# A minibinder against antiterminator LoaP

The target was the antiterminator LoaP from Eubacteriales.

Target sequence: MTINYFVFFVQTGKEQMACDFLNKMMNDINTVAFIPKIEVIYKKSKNTHKELKPMFAGYVIVRTLMDAESFITEAIMTTKYIKWFINLLGKQEPDCMALNEQESNFILSLCNKDYIVEQSLGLIKGDQIIINSGPLKGRESRIKRIDRHKRRALIELQFMGQIRNVYVSLEILSKSREGFPINNITALEC

Starting minibinder: MRERAERRERILRLIFQALFEWFEKQLDKMSDSERSELFDVVARIYRGLKRMLREVRRARRRAR

A model of the two together, with the target as the first chain:
């Protein structure tokens, strides 16, 4: 049996409802719908709070053990009369998968078991970024840009054959004046 | 016999359409807890309709 990944494009704002619907209607066929989400931590006025936002707005990912033809048939029957399901992506590919194994493995490696990309914690030493904990640990080379004011890092990944830029949460715990001056090279302004 | 099975399949597909069109209209009217209960009920109905459709399709294959 082969694990297949499909992607539904849905009306923006309906991602969670679509995900819940798919898990309820297709749950007896070894199929799981999920939405990779990122923690977003921001400070407004005197408050700091966390939100969860979809990593890919408008998309719901489905992992299934069904063969591709059977899944597509079931998925179309289930969703075609519900207007917030806009499209099933990957059905015209030769292998009928929207995500290849490399793409899905990388995305899932960033996620916890609830499909959330949690905040990473790191520090800057000279010109180097060192990640102490979180999804970016061991993946420092994937960081293209850091925005310390907004507590986020820009990473690139592939999603459905296209390069996508995604912000994930990163807190820089330390810039040391005491032993190593940290200049503005790593501080980026919006 | 073949025409009867074909008619039953067509009727079942119309019922699928009606079920999901009705379902979509209800979601805007419901709280989160009501929505969860609706999903459970609709999922049970859908599973029954799928079983019936499989039986009809098997009958059509045998009639050929």
């Amino acid at each position: 049996m082969t694990i297949n990944y499909f992607v539904f494009f849905v009306q923006t704002g309906k991602e969670q409802m679509a995900c819940d619907f798919l898990n309820k209607m297709m749950n007896d066929i070894n199929t799981v719908a999920f939405i990779p989400k990122i923690e977003v931590i921001y400070k407004k006025s005197k408050n700091t709070h966390k939100e969860l936002k979809p990593m890919f707005a408008g998309y719901v990912i489905v992992r299934t053990l069904m063969d591709a033809e059977s899944f597509i048939t079931e998925a179309i029957m289930t969703t075609k009369y519900i207007k917030w399901f806009i499209n099933l992506l990957g059905k015209q590919e030769p292998d009928c998968m929207a995500l290849n194994e490399q793409e899905s493995n990388f995305i899932l490696s960033l996620c916890n078991k609830d499909y959330i990309v949690e905040q990473s914690l790191g520090l800057i030493k000279g010109d180097q970024i060192i990640i102490n904990s979180g999804p970016l640990k061991g993946r420092e080379s994937r960081i293209k840009r850091i925005d310390r004011h907004k507590r986020r890092a820009l990473i690139e990944l592939q999603f459905m054959g296209q390069i996508r830029n995604v912000y994930v949460s990163l807190e820089i715990l330390s810039k040391s004046r005491e032993g190593f001056p940290i200049n503005n090279i790593t501080a980026l302004e919006c | 016999m073949r025409e009867r099975a074909e008619r039953r399949e067509r009727i079942l597909r119309l019922i699928f359409q009606a079920l999901f069109e009705w379902f979509e209209k209800q979601l805007d009217k419901m709280s989160d807890s009501e929505r969860s209960e609706l999903f459970d009920v609709v999922a049970r109905i859908y599973r029954g309709l799928k079983r019936m459709l499989r039986e009809v399709r098997r009958a059509r294959r045998r009639a050929r």

Nothing was measured in the lab: all structures and effects on binding are a model's predictions.

## Helix 1 and the binder's periphery

Step 1 put E21P and L27V into helix 1 of the starting binder. Glu21 had grazed target Tyr81, and Leu27 had packed against target Met17 and Trp84. Predicted affinity was essentially unchanged, and neither mutation was kept. Pro21 still grazed Tyr81 and Val27 reached both of leucine's partners, so a shorter hydrophobic side chain seemed sufficient at position 27.

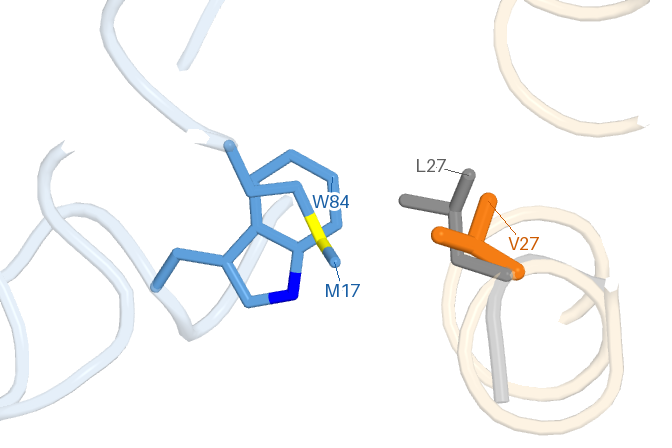
L27V beside target Met17 and Trp84, with the old side chain in gray, the new one in orange and target residues in blue. Throughout, dashed lines are the polar contacts of just the one model drawn; the discussion ignores those that don't recur across predictions.

Step 2 combined R44K in helix 2 with R64S at the binder's C-terminus. Neither arginine had any lasting contact with the target. The modelled interface improved, and this design became the current lead. The new residues made no steady contact either, although binder Lys50 gained a hydrogen bond to the backbone of target Met25. The contacts did not reveal how either mutation helped.

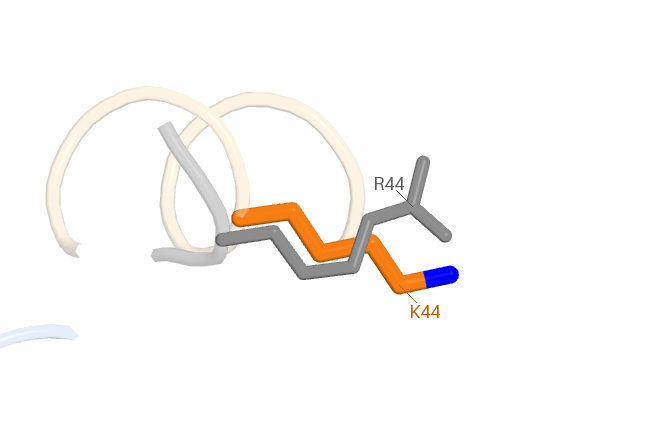
R44K, with no target residue near enough to be drawn.

## Helix 2 against target Met25 and Thr78

Step 3 tested Y46F alone. Binder Tyr46 had packed against target Met25 and Thr78 and hydrogen-bonded to Thr78. Predicted affinity fell, and the mutation was dropped. Phe46 lay against target Phe21, Met25 and Ile82, while binder Phe20 and Phe23 both lost contact with target Phe21. Without its hydroxyl tether, the ring probably drifted here and disturbed its neighbors.

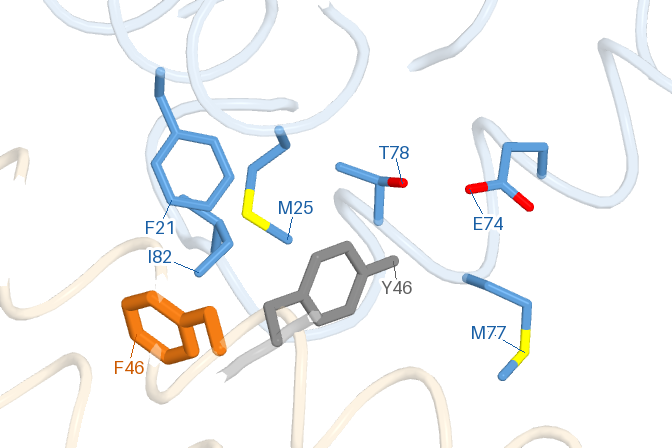
Y46F among target Phe21, Met25, Glu74, Met77, Thr78 and Ile82.

Step 4 paired R35Y with Y46I. Binder Arg35 had rested on target Met17, and Tyr46 on target Met25 and Thr78. The pair was computed to be unfavorable and was discarded. Tyr35 kept Met17 and added a hydrogen bond to target Asp20, but Ile46 reached only Met25, and binder Phe20 again left target Phe21. Losing both ring and hydroxyl at position 46 was a plausible cause, though R35Y could have contributed.

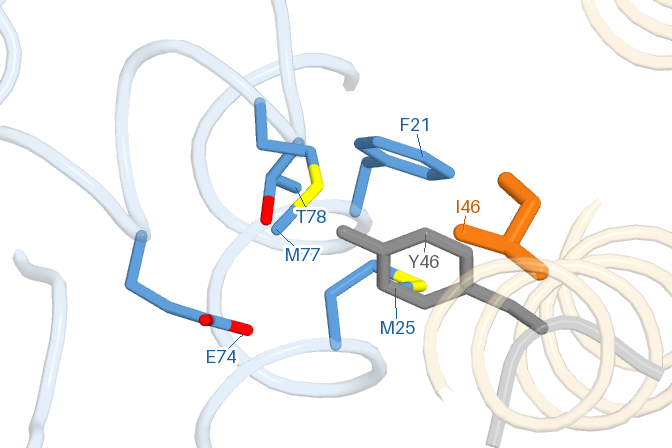
Y46I near target Phe21, Met25, Glu74, Met77 and Thr78.

## Around the target loop from Tyr81 to Trp84

Step 5 introduced R13D and F39L. Binder Arg13 had only brushed target Tyr81, while Phe39 had packed against target Asp20, Phe21 and Lys24. The modelled interaction got stronger, and both mutations entered the current lead. Asp13 formed a salt bridge with target Lys80 and both packed against and hydrogen-bonded to Tyr81, which binder Phe16 now touched too. Leu39 kept all of phenylalanine's partners. Removing a positive charge near Lys80 may have helped, but the two mutations were not separated.

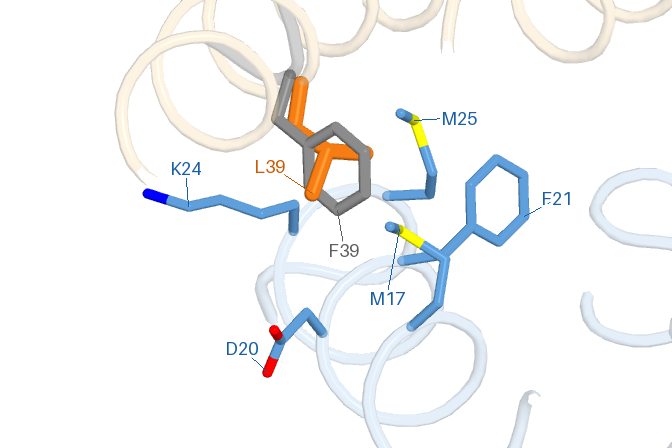
F39L facing target Met17, Asp20, Phe21, Lys24 and Met25.

Step 6 made L14E, at a helix 1 position with no steady target contact. The modelled interface stayed much the same, so leucine was retained. Glu14 also found no partner, which probably explained why so different a side chain mattered so little.

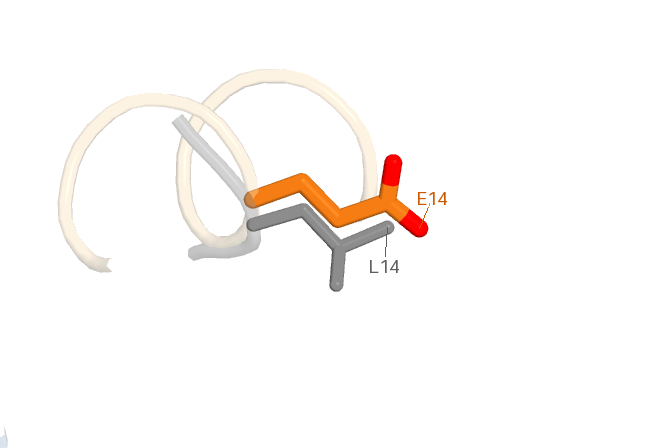
L14E, with no target residue within drawing range.

Step 7 was E24L. Binder Glu24 had lain against target Ile82, Lys83 and Trp84, with a hydrogen bond to the backbone of Lys83. Predicted affinity rose, making this design the current lead. Leu24 gave up Lys83 but packed against Ile82 and Trp84, and binder Phe23 also reached Trp84. Burying a carboxylate beside nonpolar groups is costly, so leucine probably suited this patch well enough to outweigh the lost hydrogen bond.

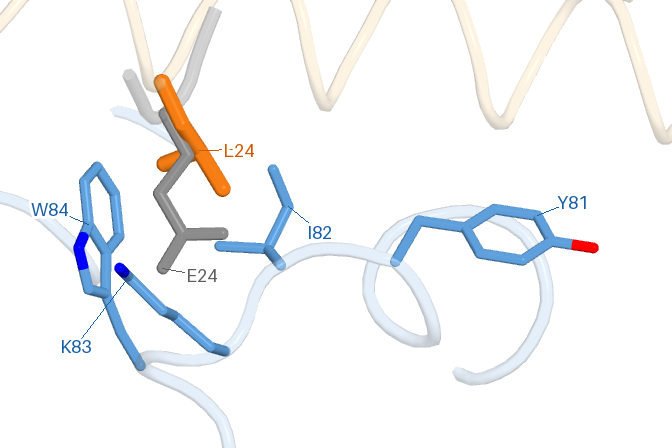
E24L against target Tyr81, Ile82, Lys83 and Trp84.

## Along helix 2

Step 8 introduced R35V. In the current lead, Arg35 made only glancing contact with target Met17. The modelled interface deteriorated sharply, and arginine stayed. The binder shifted its pose: Val35 settled on target Phe21 and Trp84, and binder Asp13 lost its hold on target Lys80 and Tyr81. A nonpolar residue at this edge may have encouraged a competing placement, and valine's low helix propensity could have added to the cost.

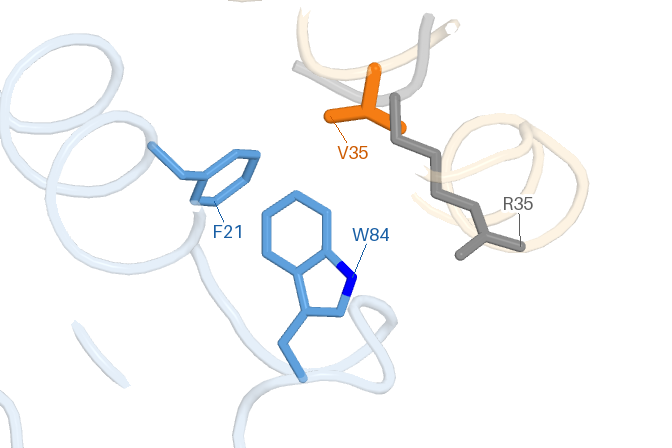
R35V near target Phe21 and Trp84, with the old binder laid onto the new pose.

Step 9 brought in A43Y and R47N. Binder Ala43 had packed against target Lys24 and Met25, and Arg47 had skimmed target Lys24 and Asn27. The pair was computed to be strongly unfavorable and was set aside. The model could not place the binder reliably, leaving no new contacts to interpret. Tyrosine may have been too large for alanine's space, although R47N was not ruled out.

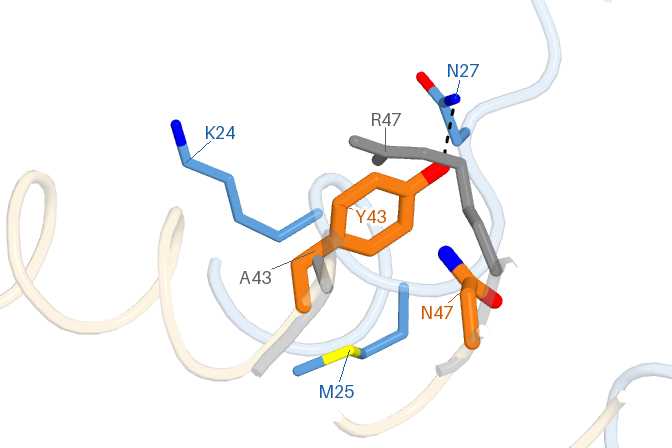
A43Y and R47N beside target Lys24, Met25 and Asn27.

Step 10 combined V41E with Y46F. Binder Val41 had no steady partner, while Tyr46 packed against target Met25 and Thr78 and now hydrogen-bonded to both the side chain and backbone of Thr78. Predicted affinity fell steeply, and neither mutation was kept. Glu41 found no partner, and Phe46 spread across target Phe21, Met25, Met77, Thr78 and Tyr81. As in step 3, binder Phe20 and Phe23 lost target Phe21. That rearrangement probably hurt, but the share due to V41E was unclear.

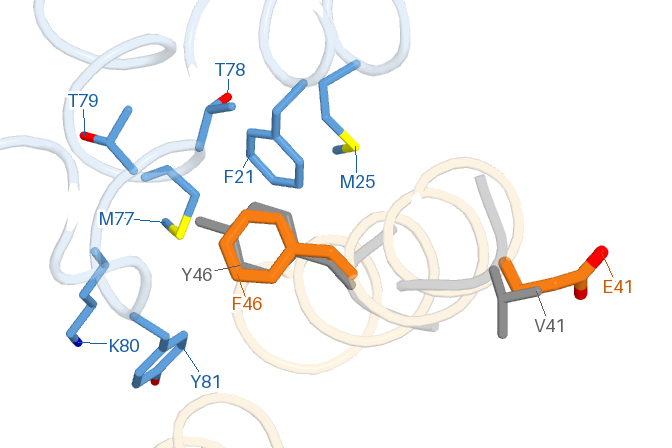
Y46F and V41E, with the old binder laid onto the new pose and target residues including Phe21, Met25, Met77, Thr78 and Tyr81.

Step 11 coupled F23M in helix 1 with Y46F. Binder Phe23 had touched target Phe21, Ile82 and Trp84, and Tyr46 had its packing on target Met25 and hydrogen bonds to Thr78. The modelled interaction held about level, and the current lead stood. Met23 touched only Phe21, while Phe46 stayed in tyrosine's place on Met25 and Thr78. The hydroxyl therefore seemed dispensable when the ring stayed put, perhaps because flexible methionine let the neighboring side chains adjust.

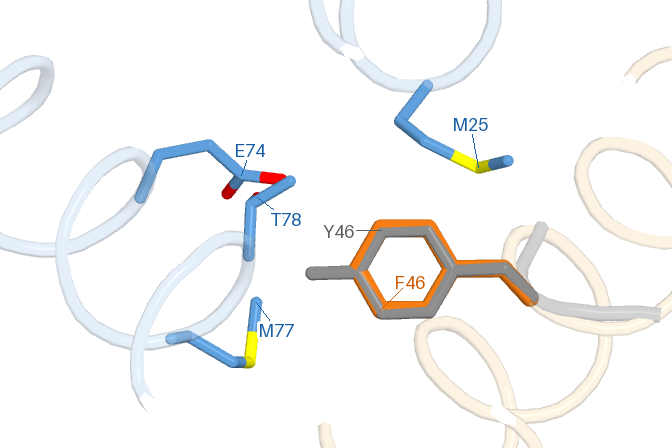
Y46F beside target Met25, Glu74, Met77 and Thr78.

## Helix 1 near target Lys80 and Tyr81

Step 12 made D13E together with R35L in helix 2. Binder Asp13 had its salt bridge to target Lys80 and hydrogen bond to Tyr81, and Arg35 grazed target Met17. The modelled interaction got much weaker, so both mutations were abandoned. Glu13 only brushed Lys80 and Tyr81, and Leu35 barely reached Met17. Glutamate's extra length may have spoiled the polar geometry, but a nonpolar residue at position 35 was also suspect after step 8.

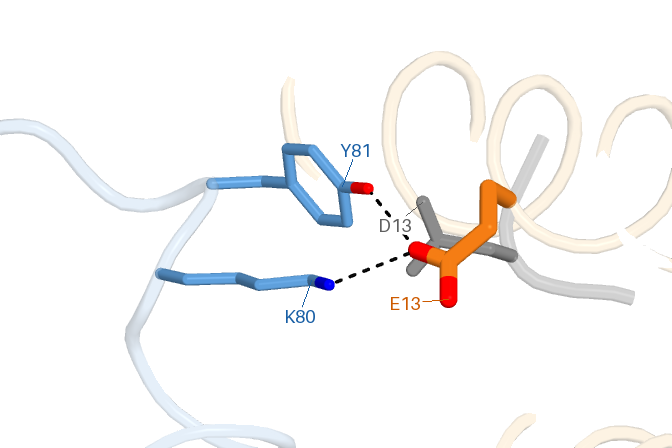
D13E next to target Lys80 and Tyr81.

Step 13 tried D13L and Q17R. Binder Asp13 had engaged target Lys80 and Tyr81, and Gln17 had packed against Tyr81. Predicted affinity hardly moved, and the pair was not adopted. Leu13 made no steady contact, while Arg17 stayed on Tyr81. Either arginine compensated, perhaps through a cation–π interaction, or Asp13's polar contacts were worth less than they appeared. The latter reading would point to R35L as the main problem in step 12.

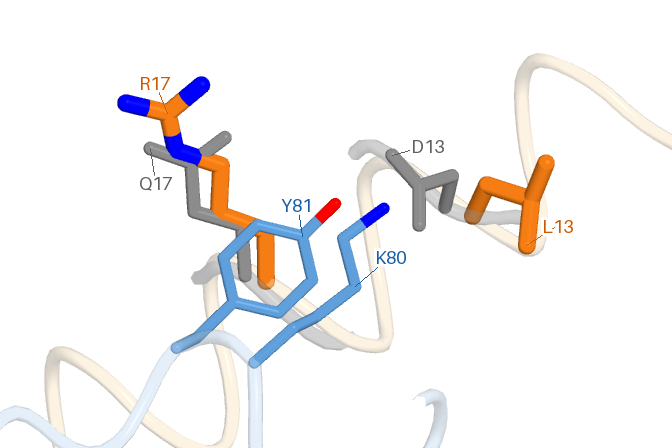
D13L and Q17R near target Lys80 and Tyr81.

## The hydrophobic face around target Phe21 and Ile82

Step 14 tested F20L. Binder Phe20 had sat centrally, against target Phe21, Tyr81 and Ile82. The mutation was computed to be highly unfavorable and was rejected. No dependable placement of the binder emerged. Leucine, shorter and branched, may have been unable to span this pocket.

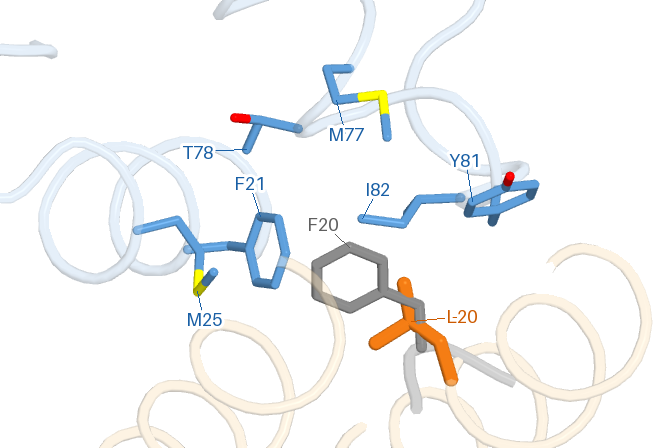
F20L among target Phe21, Met25, Met77, Thr78, Tyr81 and Ile82.

Step 15 replaced the same Phe20, with its contacts to target Phe21, Tyr81 and Ile82, through F20M. The modelled interface was about as good as before, and phenylalanine remained. Met20 kept those partners and added target Met25. Reach and shape thus seemed to matter more than aromaticity, since methionine can extend and bend where leucine cannot.

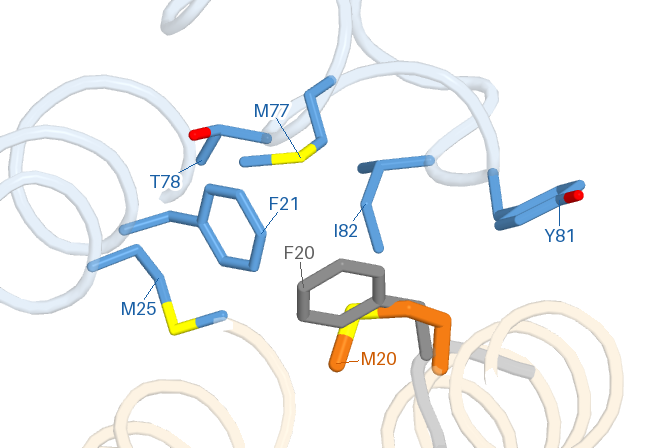
F20M among target Phe21, Met25, Met77, Thr78, Tyr81 and Ile82.

Step 16 enlarged a neighboring ring with F23W. Binder Phe23 had packed against target Phe21, Ile82 and Trp84. The change was computed to be roughly neutral and was not carried forward. Trp23 touched the same residues, suggesting room for a larger ring but little to gain from it.

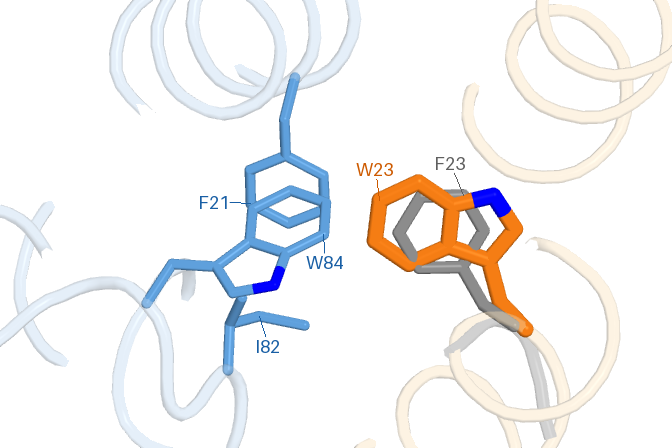
F23W against target Phe21, Ile82 and Trp84.

Step 17 combined L24W with V42E. Binder Leu24 had packed against target Ile82 and Trp84, and Val42 against target Met25. Predicted affinity fell sharply, and both mutations were dropped. The model settled on no trustworthy complex. Tryptophan may have crowded the target loop, or glutamate may have buried a charge against Met25, and this step could not distinguish the two.

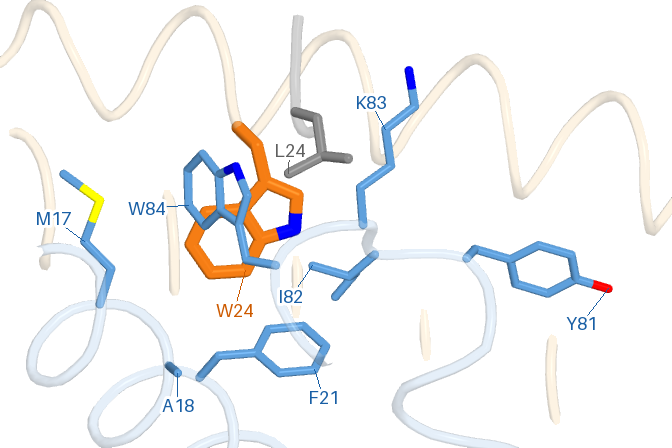
L24W near target residues including Phe21, Tyr81, Ile82, Lys83 and Trp84.

## What LoaP wants from a binder

The best design overall came from step 7 and carried R13D, E24L, F39L, R44K and R64S. Its interface was confidently modelled, and its predicted affinity was far above that of the starting binder.

Final minibinder: MRERAERRERILDLIFQALFEWFLKQLDKMSDSERSELLDVVAKIYRGLKRMLREVRRARRRAS

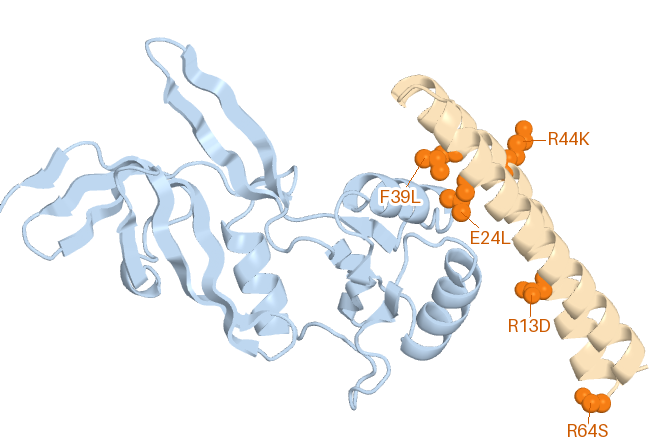
The final complex, with the target in pale blue, the binder in pale orange and side chains that differ from the start as orange spheres.

The predictions favored a continuous hydrophobic face over target Phe21, Met25, Tyr81, Ile82 and Trp84. On binder helix 1, position 20 needed the reach of phenylalanine or methionine, position 23 accepted either phenylalanine or tryptophan, and position 24 preferred leucine to glutamate. Phe16 covered target Met77 and Tyr81, and Leu27 covered target Met17 and Trp84.

On binder helix 2, the favored design had compact nonpolar residues, Leu39, Val42 and Ala43, facing the target stretch from Asp20 to Met25. Tyrosine was the safest choice at position 46, probably because hydrogen bonding to target Thr78 held its ring in place. Salt bridges lined the rim, from binder Asp13, Asp40 and Lys50 to target Lys80, Lys24 and Glu74 respectively, although Asp13 appeared replaceable alongside Q17R.

The predictions argued most directly against leucine at binder position 20, valine in place of Arg35, and removal of the Tyr46 hydroxyl on its own. On the weaker evidence of paired mutations, they also discouraged other hydrophobic residues at 35, bulky rings at 24 and 43, and a negative charge at 42.